# Lys72 and Its Neighbors: Questions for a Nanobody

Begin with a lysine. Lys72 sits in a helix of the target, a NIPSNAP domain-containing protein from Paenibacillus, and its long, positively charged side chain invites an acidic or aromatic partner. Around it lie Phe21, Met76 and Gly75, and farther along is a more acidic stretch with Asp11, Glu13 and Asp17. What should a binder place against such a surface?

Target sequence: MNKVFVEYRIDGEAREDYLQFMQSMGEGARFELYEGTDQPNLFVELWSGLDKEGYLRLKEERLNEETGPWAKLNGMVSGGKDKVHIWHFQKVR

The binder is a nanobody, a single antibody domain that usually makes contact through three loops, CDR1, CDR2 and CDR3. Residues are numbered sequentially along each chain.

Starting nanobody sequence: QVQLQESGGGLVQAGGSLRLSCAVSGSGFYLHFTDWYRQAPGKQRELVASLSRRGYAIYADSVKGRFTITRDNAKNTVYLQMNSLKPEDTAVYYCHAEVSKTGYYRDAESYWGQGTQVTVSS

Here is the predicted structure of the unmutated complex.
């Protein structure tokens, strides 16, 4: 099963707005959300069940759309959308 | 019923300033984001600035350092202060809000103003 990891650091002043935004962002969302245990405000979304086409569509939505919720999320990221890192991983074992 | 009313657009010379206002009327709702978008002729509508419920401000790169979004909570009014205006800022500016009755963003609905023209002459 393939996974997509989306990693970014949230500006500390945006933390509470970010958490409320992500909590409200579609229950039953297709990803789990993690925060670094010794890296505050470093977040990872873990998306399951995306093939290569799904990954490329997600990447396009997250990085290239100028309207909607992802543009707002990117505005809360330290360093902006250029610091939103997205990778598609295949399970090895 | 939520309604948005923009004001403050107009014609201004390059290097000048304008302040846009957006009054949000109605009751019994939670205001999750209040935003300014703009659309130039032949271009897609783009986010200019956004103000979150807790007051975190987000700006498009093209306006950072020149535009400031603020809110007067007593008046339920959002402002966009636009300084050092450039001809490239010429567009129809739209107020936008994401609003819910439940307080949960997943229940939020979008509301748009009718737009106000900003024209920056060289």
């Amino acid at each position: 099963m393939n996974k997509v990891f989306v990693e970014y650091r949230i500006d500390g002043e945006a933390r509470e707005d970010y958490l409320q935004f992500m909590q409200s962002m579609g229950e039953g969302a297709r990803f789990e959300l993690y925060e670094g245990t010794d890296q505050p405000n470093l977040f990872v979304e873990l998306w399951s069940g995306l093939d290569k086409e799904g990954y490329l569509r997600l990447k396009e939505e997250r990085l290239n759309e100028e309207t909607g919720p992802w543009a707002k999320l990117n505005g809360m990221v330290s360093g902006g959308k250029d610091k939103v890192h997205i990778w598609h991983f295949q399970k090895v074992r | 019923q939520v309604q948005l009313q923009e004001s403050g657009g107009g014609l201004v010379q390059a290097g000048g300033s304008l302040r846009l206002s957006c009054a949000v009327s109605g009751s019994g709702f939670y205001l999750h984001f209040t935003d300014w978008y703009r659309q130039a002729p032949g271009k897609q509508r783009e986010l200019v600035a956004s103000l979150s419920r807790r007051g975190y401000a987000i700006y498009a790169d093209s306006v950072k350092g020149r535009f400031t979004i603020t809110r007067d909570n007593a008046k339920n009014t959002v402002y966009l202060q636009m300084n050092s205006l450039k001809p490239e800022d010429t567009a129809v500016y739209y107020c936008h809000a994401e609003v819910s009755k439940t307080g949960y963003y997943r229940d939020a609905e979008s509301y748009w103003g009718q737009g106000t023209q900003v024209t920056v002459s060289s």

In the starting model, the binder's Asp35 and Glu98 both form salt bridges with Lys72, Phe33 packs against Phe21 and Lys72, and CDR2 lies along Asp17. Every structure and every verdict here is computed; no experiment stands behind any of them. Each candidate is compared with the reference, meaning the best design so far, and replaces it only if it is predicted to bind better.

## Around Lys72

Consider Ile58 in CDR2, whose greasy side chain packs on the target's Lys72 and Gly75. If I58G were adopted, would it be worth keeping? No, predicted binding declines sharply, and the reference stays. The model no longer places the binder with confidence, so there are no new contacts to trust. Glycine has no side chain to offer, and the likely cost is the packing that isoleucine supplied.

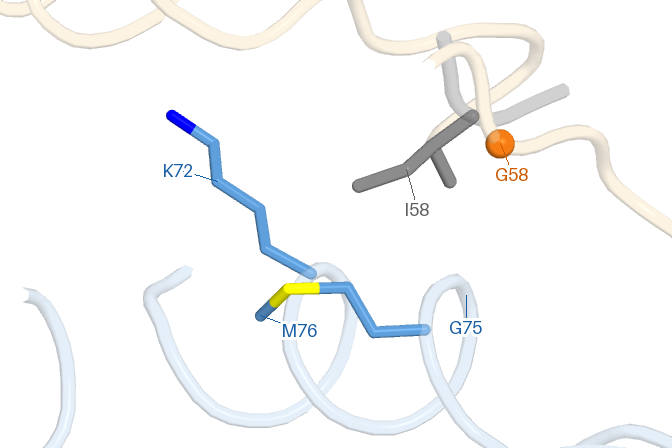
I58G in close-up, with the old side chain gray, the new one orange, and the target's Lys72, Gly75 and Met76 blue. Dashes in these pictures mark polar contacts in a single prediction; the text follows the consensus of the predictions, so the two can differ.

Now turn to CDR1, where Phe33 lies against the target's Phe21 and Lys72. We need a binder at least as good as the reference. Does F33T clear that bar? No, it is predicted to fall far short, and the swap is dropped. Here too the placement becomes unreliable. Threonine is smaller and has no aromatic ring, so it probably cannot replace the broad surface that phenylalanine lays against Phe21 and the lysine.

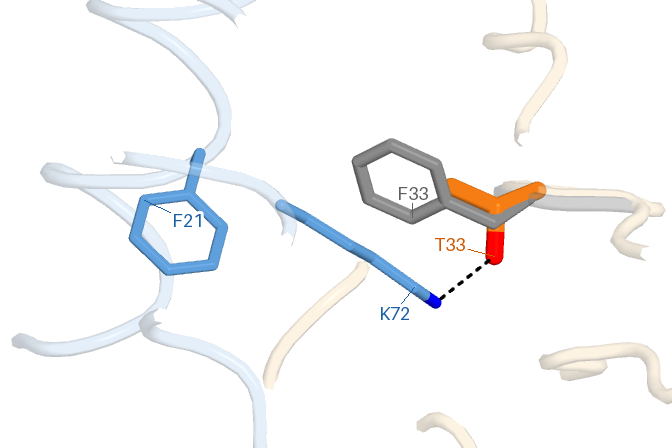
F33T in close-up, with the target's Phe21 and Lys72.

Close by in CDR1, Asp35 forms a salt bridge with Lys72. Could D35S, which removes that charge, boost binding to the target? Yes, it likely does, and this candidate becomes the reference. Ser35 makes only slight contact with Lys72. Elsewhere, Arg106 of the binder now packs on Ser24, while Phe33 no longer packs on Phe21. Why should losing a salt bridge help? Perhaps Lys72 needs only one acidic partner, since Glu98 still pairs with it, but the contacts do not settle the matter.

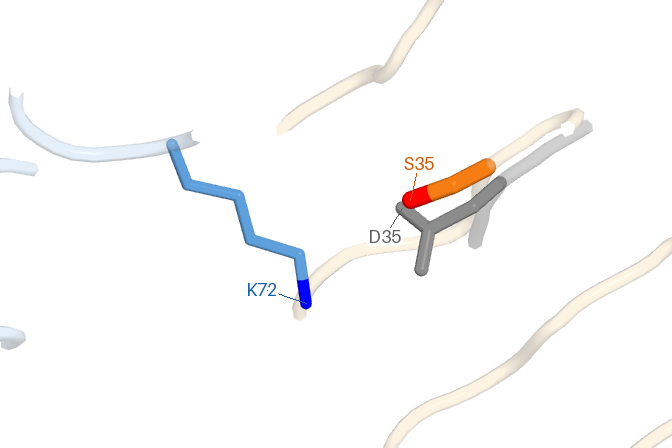
D35S in close-up, with the target's Lys72.

## CDR2 Along Asp17

Ser52 sits in CDR2, hydrogen bonded to the target's Asp17 and packed against it. Does S52K bind more tightly or more loosely than the reference? Much more loosely, by prediction, so Ser52 stays. Is that a surprise? A positive lysine beside a negative aspartate sounds attractive, yet the model loses its confident placement. Size is the likelier problem: lysine is far longer than the compact serine it replaces.

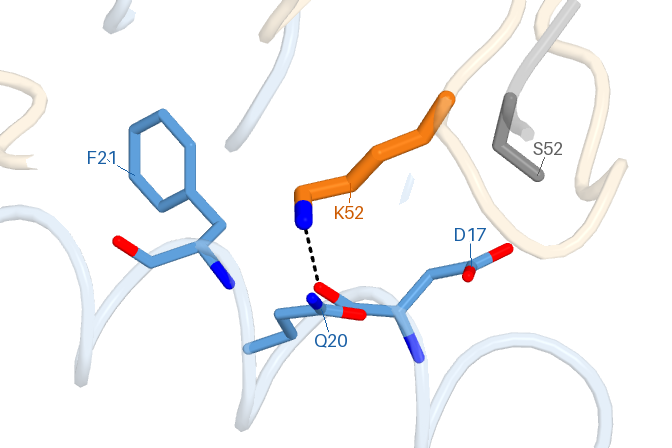
S52K in close-up, with the target's Asp17, Gln20 and Phe21.

Two residues along, Arg54 packs on the target's Glu16 and Asp17, and its backbone hydrogen bonds to Asp17. Does R54E weaken or strengthen binding? It weakens it greatly in the prediction, and the reference is unchanged. No reliable placement remains. The swap puts a negative side chain where two negative target residues wait, and repulsion is the natural inference.

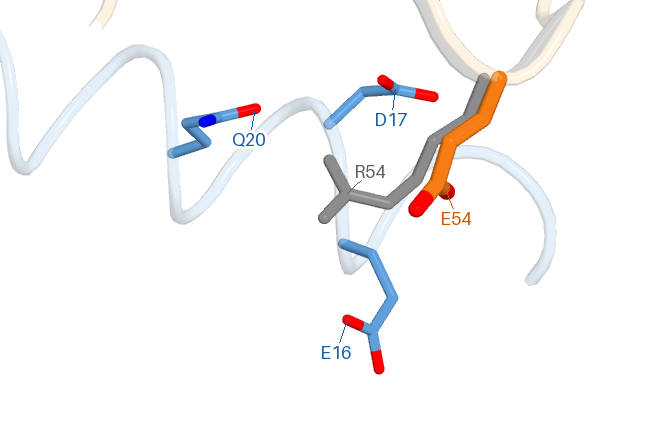
R54E in close-up, laid onto the earlier design's pose, with the target's Glu16, Asp17 and Gln20.

What if the arginine gives way to no side chain at all, while Ile58 becomes a small polar residue? If R54G + I58S were adopted together, would the pair be worth keeping? Yes, binding is predicted to improve, and both swaps enter the reference. Gly54 has only slight contact with Asp17, and Ser58 keeps the packing on Gly75 but not that on Lys72. In exchange, Phe33 again packs on Phe21, and the side chain of Tyr37, a framework residue, hydrogen bonds to the backbone of the target's Glu66 and packs on it. Arg106 gives up its packing on Ser24. Smaller side chains may let the rest of the binder settle closer, but the two swaps came together, so neither can claim the gain.

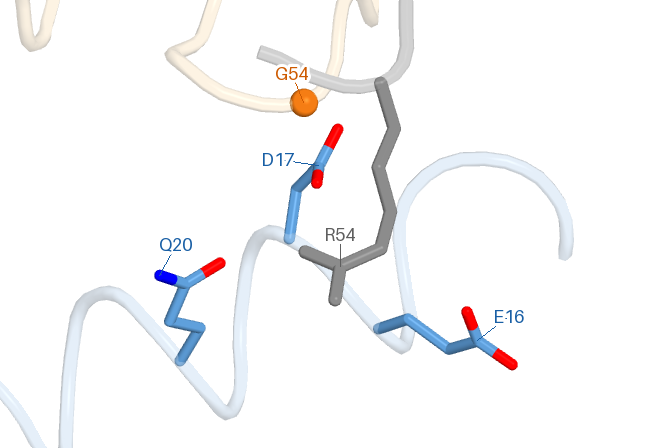
R54G in close-up, with the target's Glu16, Asp17 and Gln20.

Position 58 now holds serine, packed on Gly75. Does S58R, a much larger and charged replacement, match the reference? No, it is predicted to fall far short and is set aside. Arg58 still packs on Gly75, so the local contact survives. The losses are elsewhere: Phe33 no longer packs on Met76, and Tyr37 loses both its hydrogen bond to the Glu66 backbone and its packing there. The bulk of arginine probably disturbs how the binder sits.

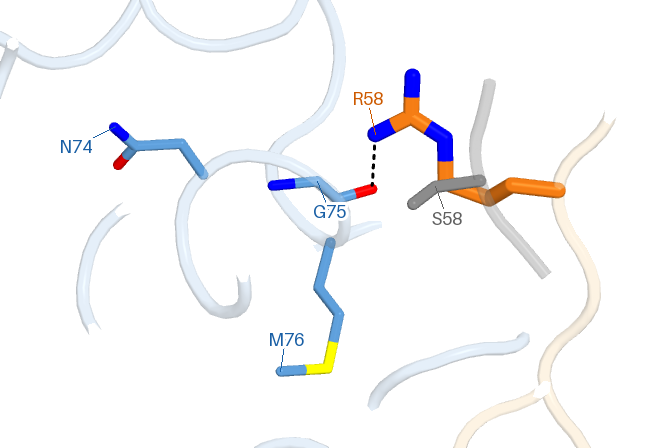
S58R in close-up, with the target's Asn74, Gly75 and Met76.

Return to Ser52, still bonded to Asp17. Would an aromatic side chain with a hydroxyl group of its own do better, and could S52Y boost binding? No, it is predicted to bind far more weakly, so serine remains. The placement is again uncertain. Tyrosine keeps a hydroxyl but adds a large ring, which suggests that size matters here more than the ability to hydrogen bond.

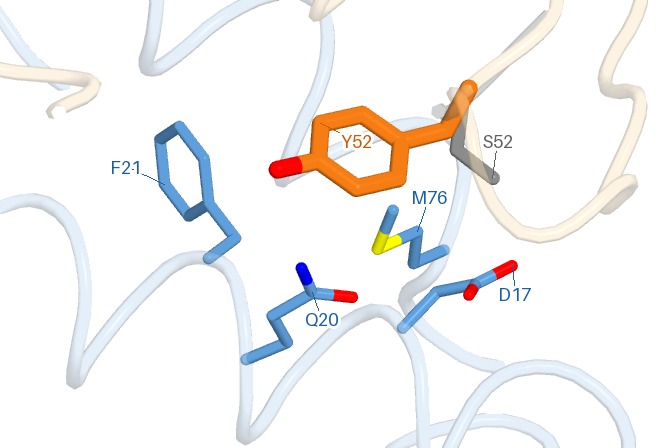
S52Y in close-up, laid onto the earlier design's pose, with the target's Asp17, Gln20, Phe21 and Met76.

Gly55, also in CDR2, makes only slight contact with Asp17. Does G55L bind more tightly or more loosely than the reference? More loosely, by prediction, though the drop is less severe than many of those above, and glycine is kept. Leu55 gains nothing, as its contact with Asp17 is equally slight. Next to it, the backbone of Tyr56 loses a hydrogen bond to Asp17. A bulky, greasy side chain probably crowds a spot suited to a bare glycine.

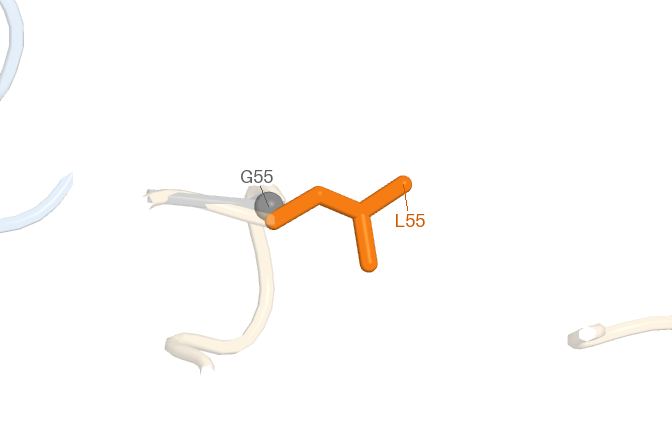
G55L in close-up, with no target residue close enough to be drawn.

Would a histidine at position 52, with its smaller ring, be easier to accommodate? Does S52H weaken or strengthen binding? The prediction says it weakens it greatly, and Ser52 stays in the reference. The binder's placement is lost once more, and with it any sure view of the bond to Asp17. Histidine is still considerably larger than serine, so crowding remains the simplest inference.

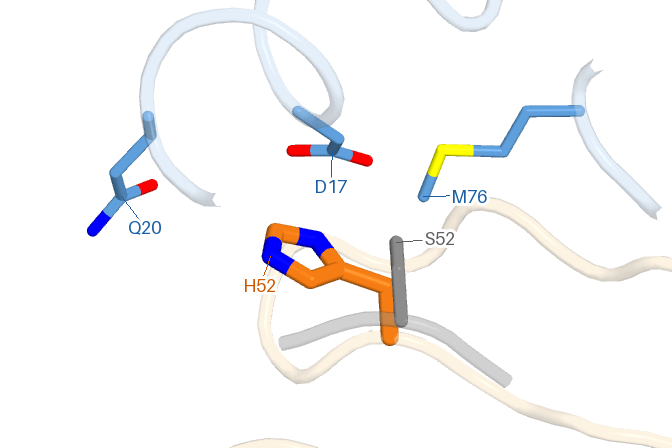
S52H in close-up, laid onto the earlier design's pose, with the target's Asp17, Gln20 and Met76.

Next, two positions change at once. Tyr56 in CDR2 hydrogen bonds to the target's Asp11, packs on Asp11, Glu13, Ala14 and Met76, and bonds to Asp17 through its backbone. Arg106 in CDR3 forms a backbone-to-backbone hydrogen bond with Ser24 and packs on Met25. If Y56E + R106F were adopted, would it be worth keeping? No, predicted binding declines steeply, and neither swap is carried forward. Neither new residue has a trustworthy position. Glutamate would bring negative charge toward Asp11 and Glu13, a plausible source of trouble, but the pair cannot tell us how much each swap contributes.

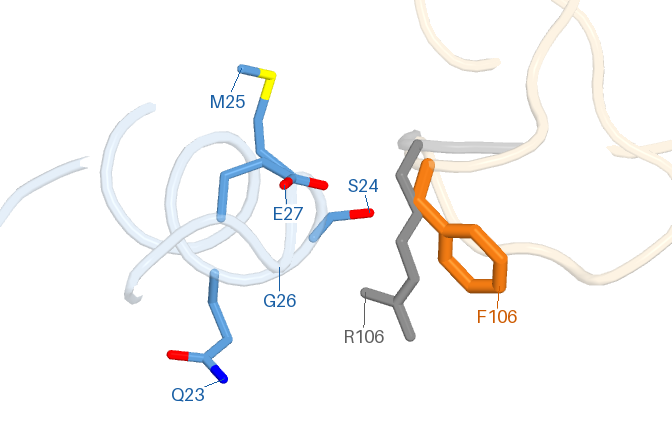
R106F in close-up, laid onto the earlier design's pose, with the target's Gln23, Ser24, Met25, Gly26 and Glu27.

Gly54 now lies beside Asp17 with only slight contact. Is a short acidic side chain acceptable there, so that G54D at least equals the reference? No, it is predicted to fall far short, and glycine stays. The confident placement disappears. An aspartate facing the target's Asp17 sets like charge against like, the same inference that fits glutamate at this position.

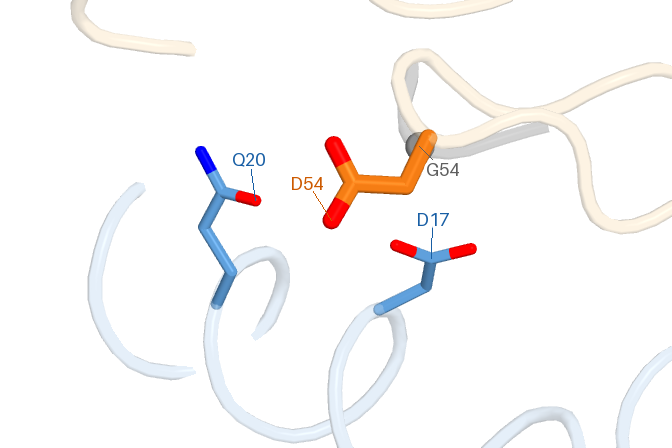
G54D in close-up, with the variant laid onto the earlier design's pose and the target's Asp17 and Gln20 shown.

## CDR3, Away from Direct Contact

Can a residue matter without touching the target? Val99 in CDR3 has no steady contact with it. Could V99R boost binding all the same? Yes, it likely does, and the swap joins the reference. Yet Arg99 makes no steady contact either, and no other contact changes. The interface does not explain this gain, and it is better to say so than to invent a partner for the arginine.

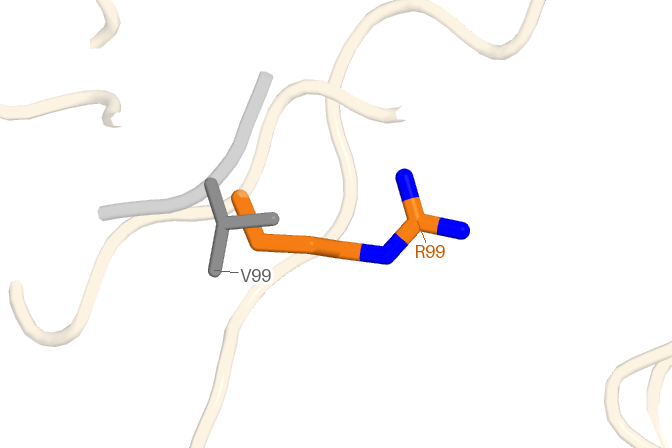
V99R in close-up, with no target residue close enough to be drawn.

## CDR1 Revisited

His32 is another residue without steady target contact, next to the important Phe33. Does H32F bind more tightly or more loosely than the reference? Much more loosely, the prediction says, so histidine is retained. The model can no longer place the binder confidently. Since His32 had no steady contact to lose, the contacts offer no reason for so large a drop.

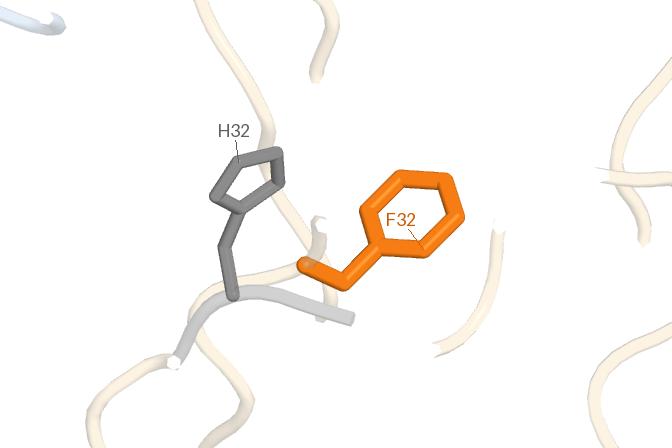
H32F in close-up, with no target residue close enough to be drawn.

Two positions further on from Phe33, Ser35 only grazes Lys72. Why not restore an acid there? Does S35E weaken or strengthen binding? It weakens it greatly, by prediction, and Ser35 remains. The salt bridge with Lys72 does form. But Tyr37 loses its hydrogen bond to the Glu66 backbone and its packing on Glu66, and the backbone of Leu47, in the framework, loses its own hydrogen bond to Glu66. Glutamate is longer than serine, and its size may cost more in these neighboring contacts than its charge repays.

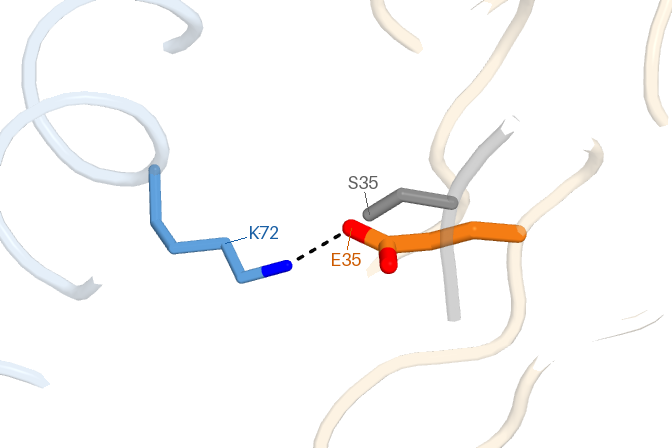
S35E in close-up, with the target's Lys72.

## CDR2 Revisited

Arg53 makes slight contact with Asp17 and Gln20. If R53P were adopted, would it be worth keeping? No, binding is predicted to decline, though not drastically, and arginine stays. Pro53 retains only a slight touch on Asp17. In CDR3, Glu98 gains packing on Lys72, but His96 loses its hydrogen bond to that lysine, and Tyr105 loses a backbone-to-backbone hydrogen bond with Ser24 and its packing on Pro69. Giving up a positive charge near Asp17 may contribute, though it does not account for the distant changes.

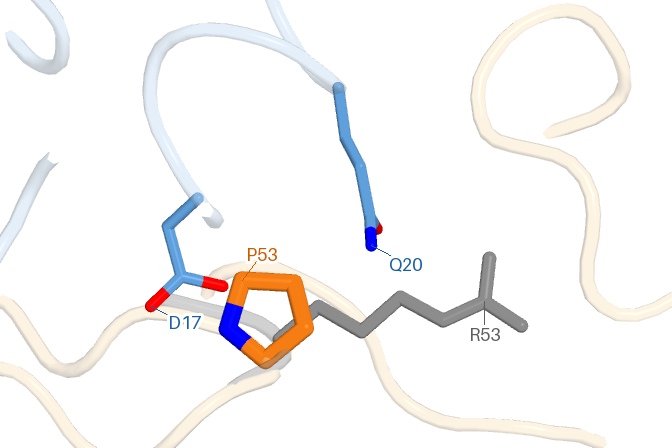
R53P in close-up, with the target's Asp17 and Gln20.

At the base of CDR2, Ser50 lies near Lys72 but hardly meets it. Does S50N hold its own against the reference? Yes, and it is predicted to surpass it, so asparagine is adopted. Asn50 now packs on Lys72. Its side chain is longer than serine's and still polar and uncharged, which probably lets it reach the lysine without adding much bulk.

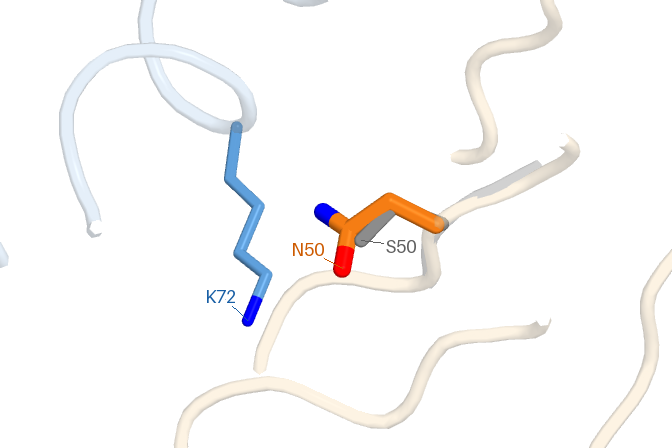
S50N in close-up, with the target's Lys72.

That last candidate is the overall best. It carries D35S, S50N, R54G, I58S and V99R, and is predicted to bind far better than the starting nanobody.

Best nanobody sequence: QVQLQESGGGLVQAGGSLRLSCAVSGSGFYLHFTSWYRQAPGKQRELVANLSRGGYASYADSVKGRFTITRDNAKNTVYLQMNSLKPEDTAVYYCHAERSKTGYYRDAESYWGQGTQVTVSS

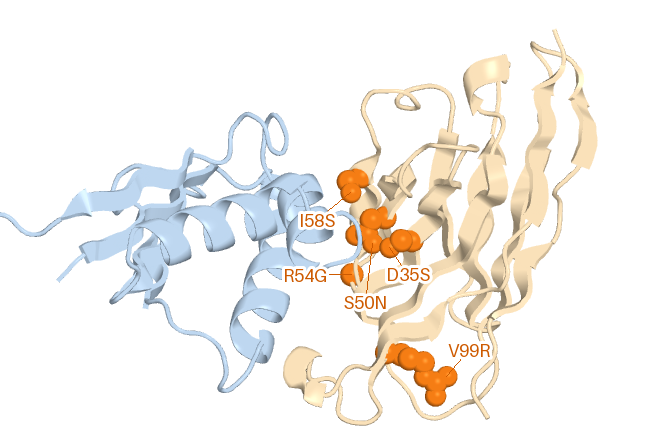
The whole final complex, with the target pale blue, the binder pale orange, and the side chains that differ from the start shown as orange spheres.

## What This Target Wants from a Binder

What do the predictions favor, then? Around Lys72, they favor an aromatic residue at position 33: Phe33 packs on Phe21, Lys72 and Met76, and threonine fails in its place. Glu98 supplies a salt bridge to the lysine, His96 a hydrogen bond, and Asn50 some packing. Position 35 is better small than acidic. Serine outranks aspartate there, and glutamate fails even though it forms its salt bridge.

Along Asp17, the predictions favor compactness. Ser52 does better than lysine, tyrosine or histidine, and Gly55 better than leucine. At position 54, both acids fare badly, while glycine belongs to a successful pair. Arg53 is preferred to proline, and in the best model it packs on Gln20.

At position 58, serine arrived in that same pair, so its own share is unknown. Still, glycine failed in place of the original isoleucine, and arginine failed in place of serine. A modest side chain packed on Gly75 seems the safest choice.

Other contacts deserve protection, although no candidate tests them alone. Tyr56 reaches Asp11, Glu13, Ala14 and Met76; Tyr37 and Leu47 hold the Glu66 edge; Tyr105 packs on Phe21, Ser24 and Pro69; and Arg106 lies along Ser24, Met25 and Gly26. Tyr56 and Arg106 were changed only together, so which of them matters more remains open.

Finally, keep His32 and Arg99 on the predictions' word alone, since the contacts explain neither. And what should a designer avoid? Acids facing Asp17, bulk at positions 52 and 55, and the assumption that one more salt bridge must help.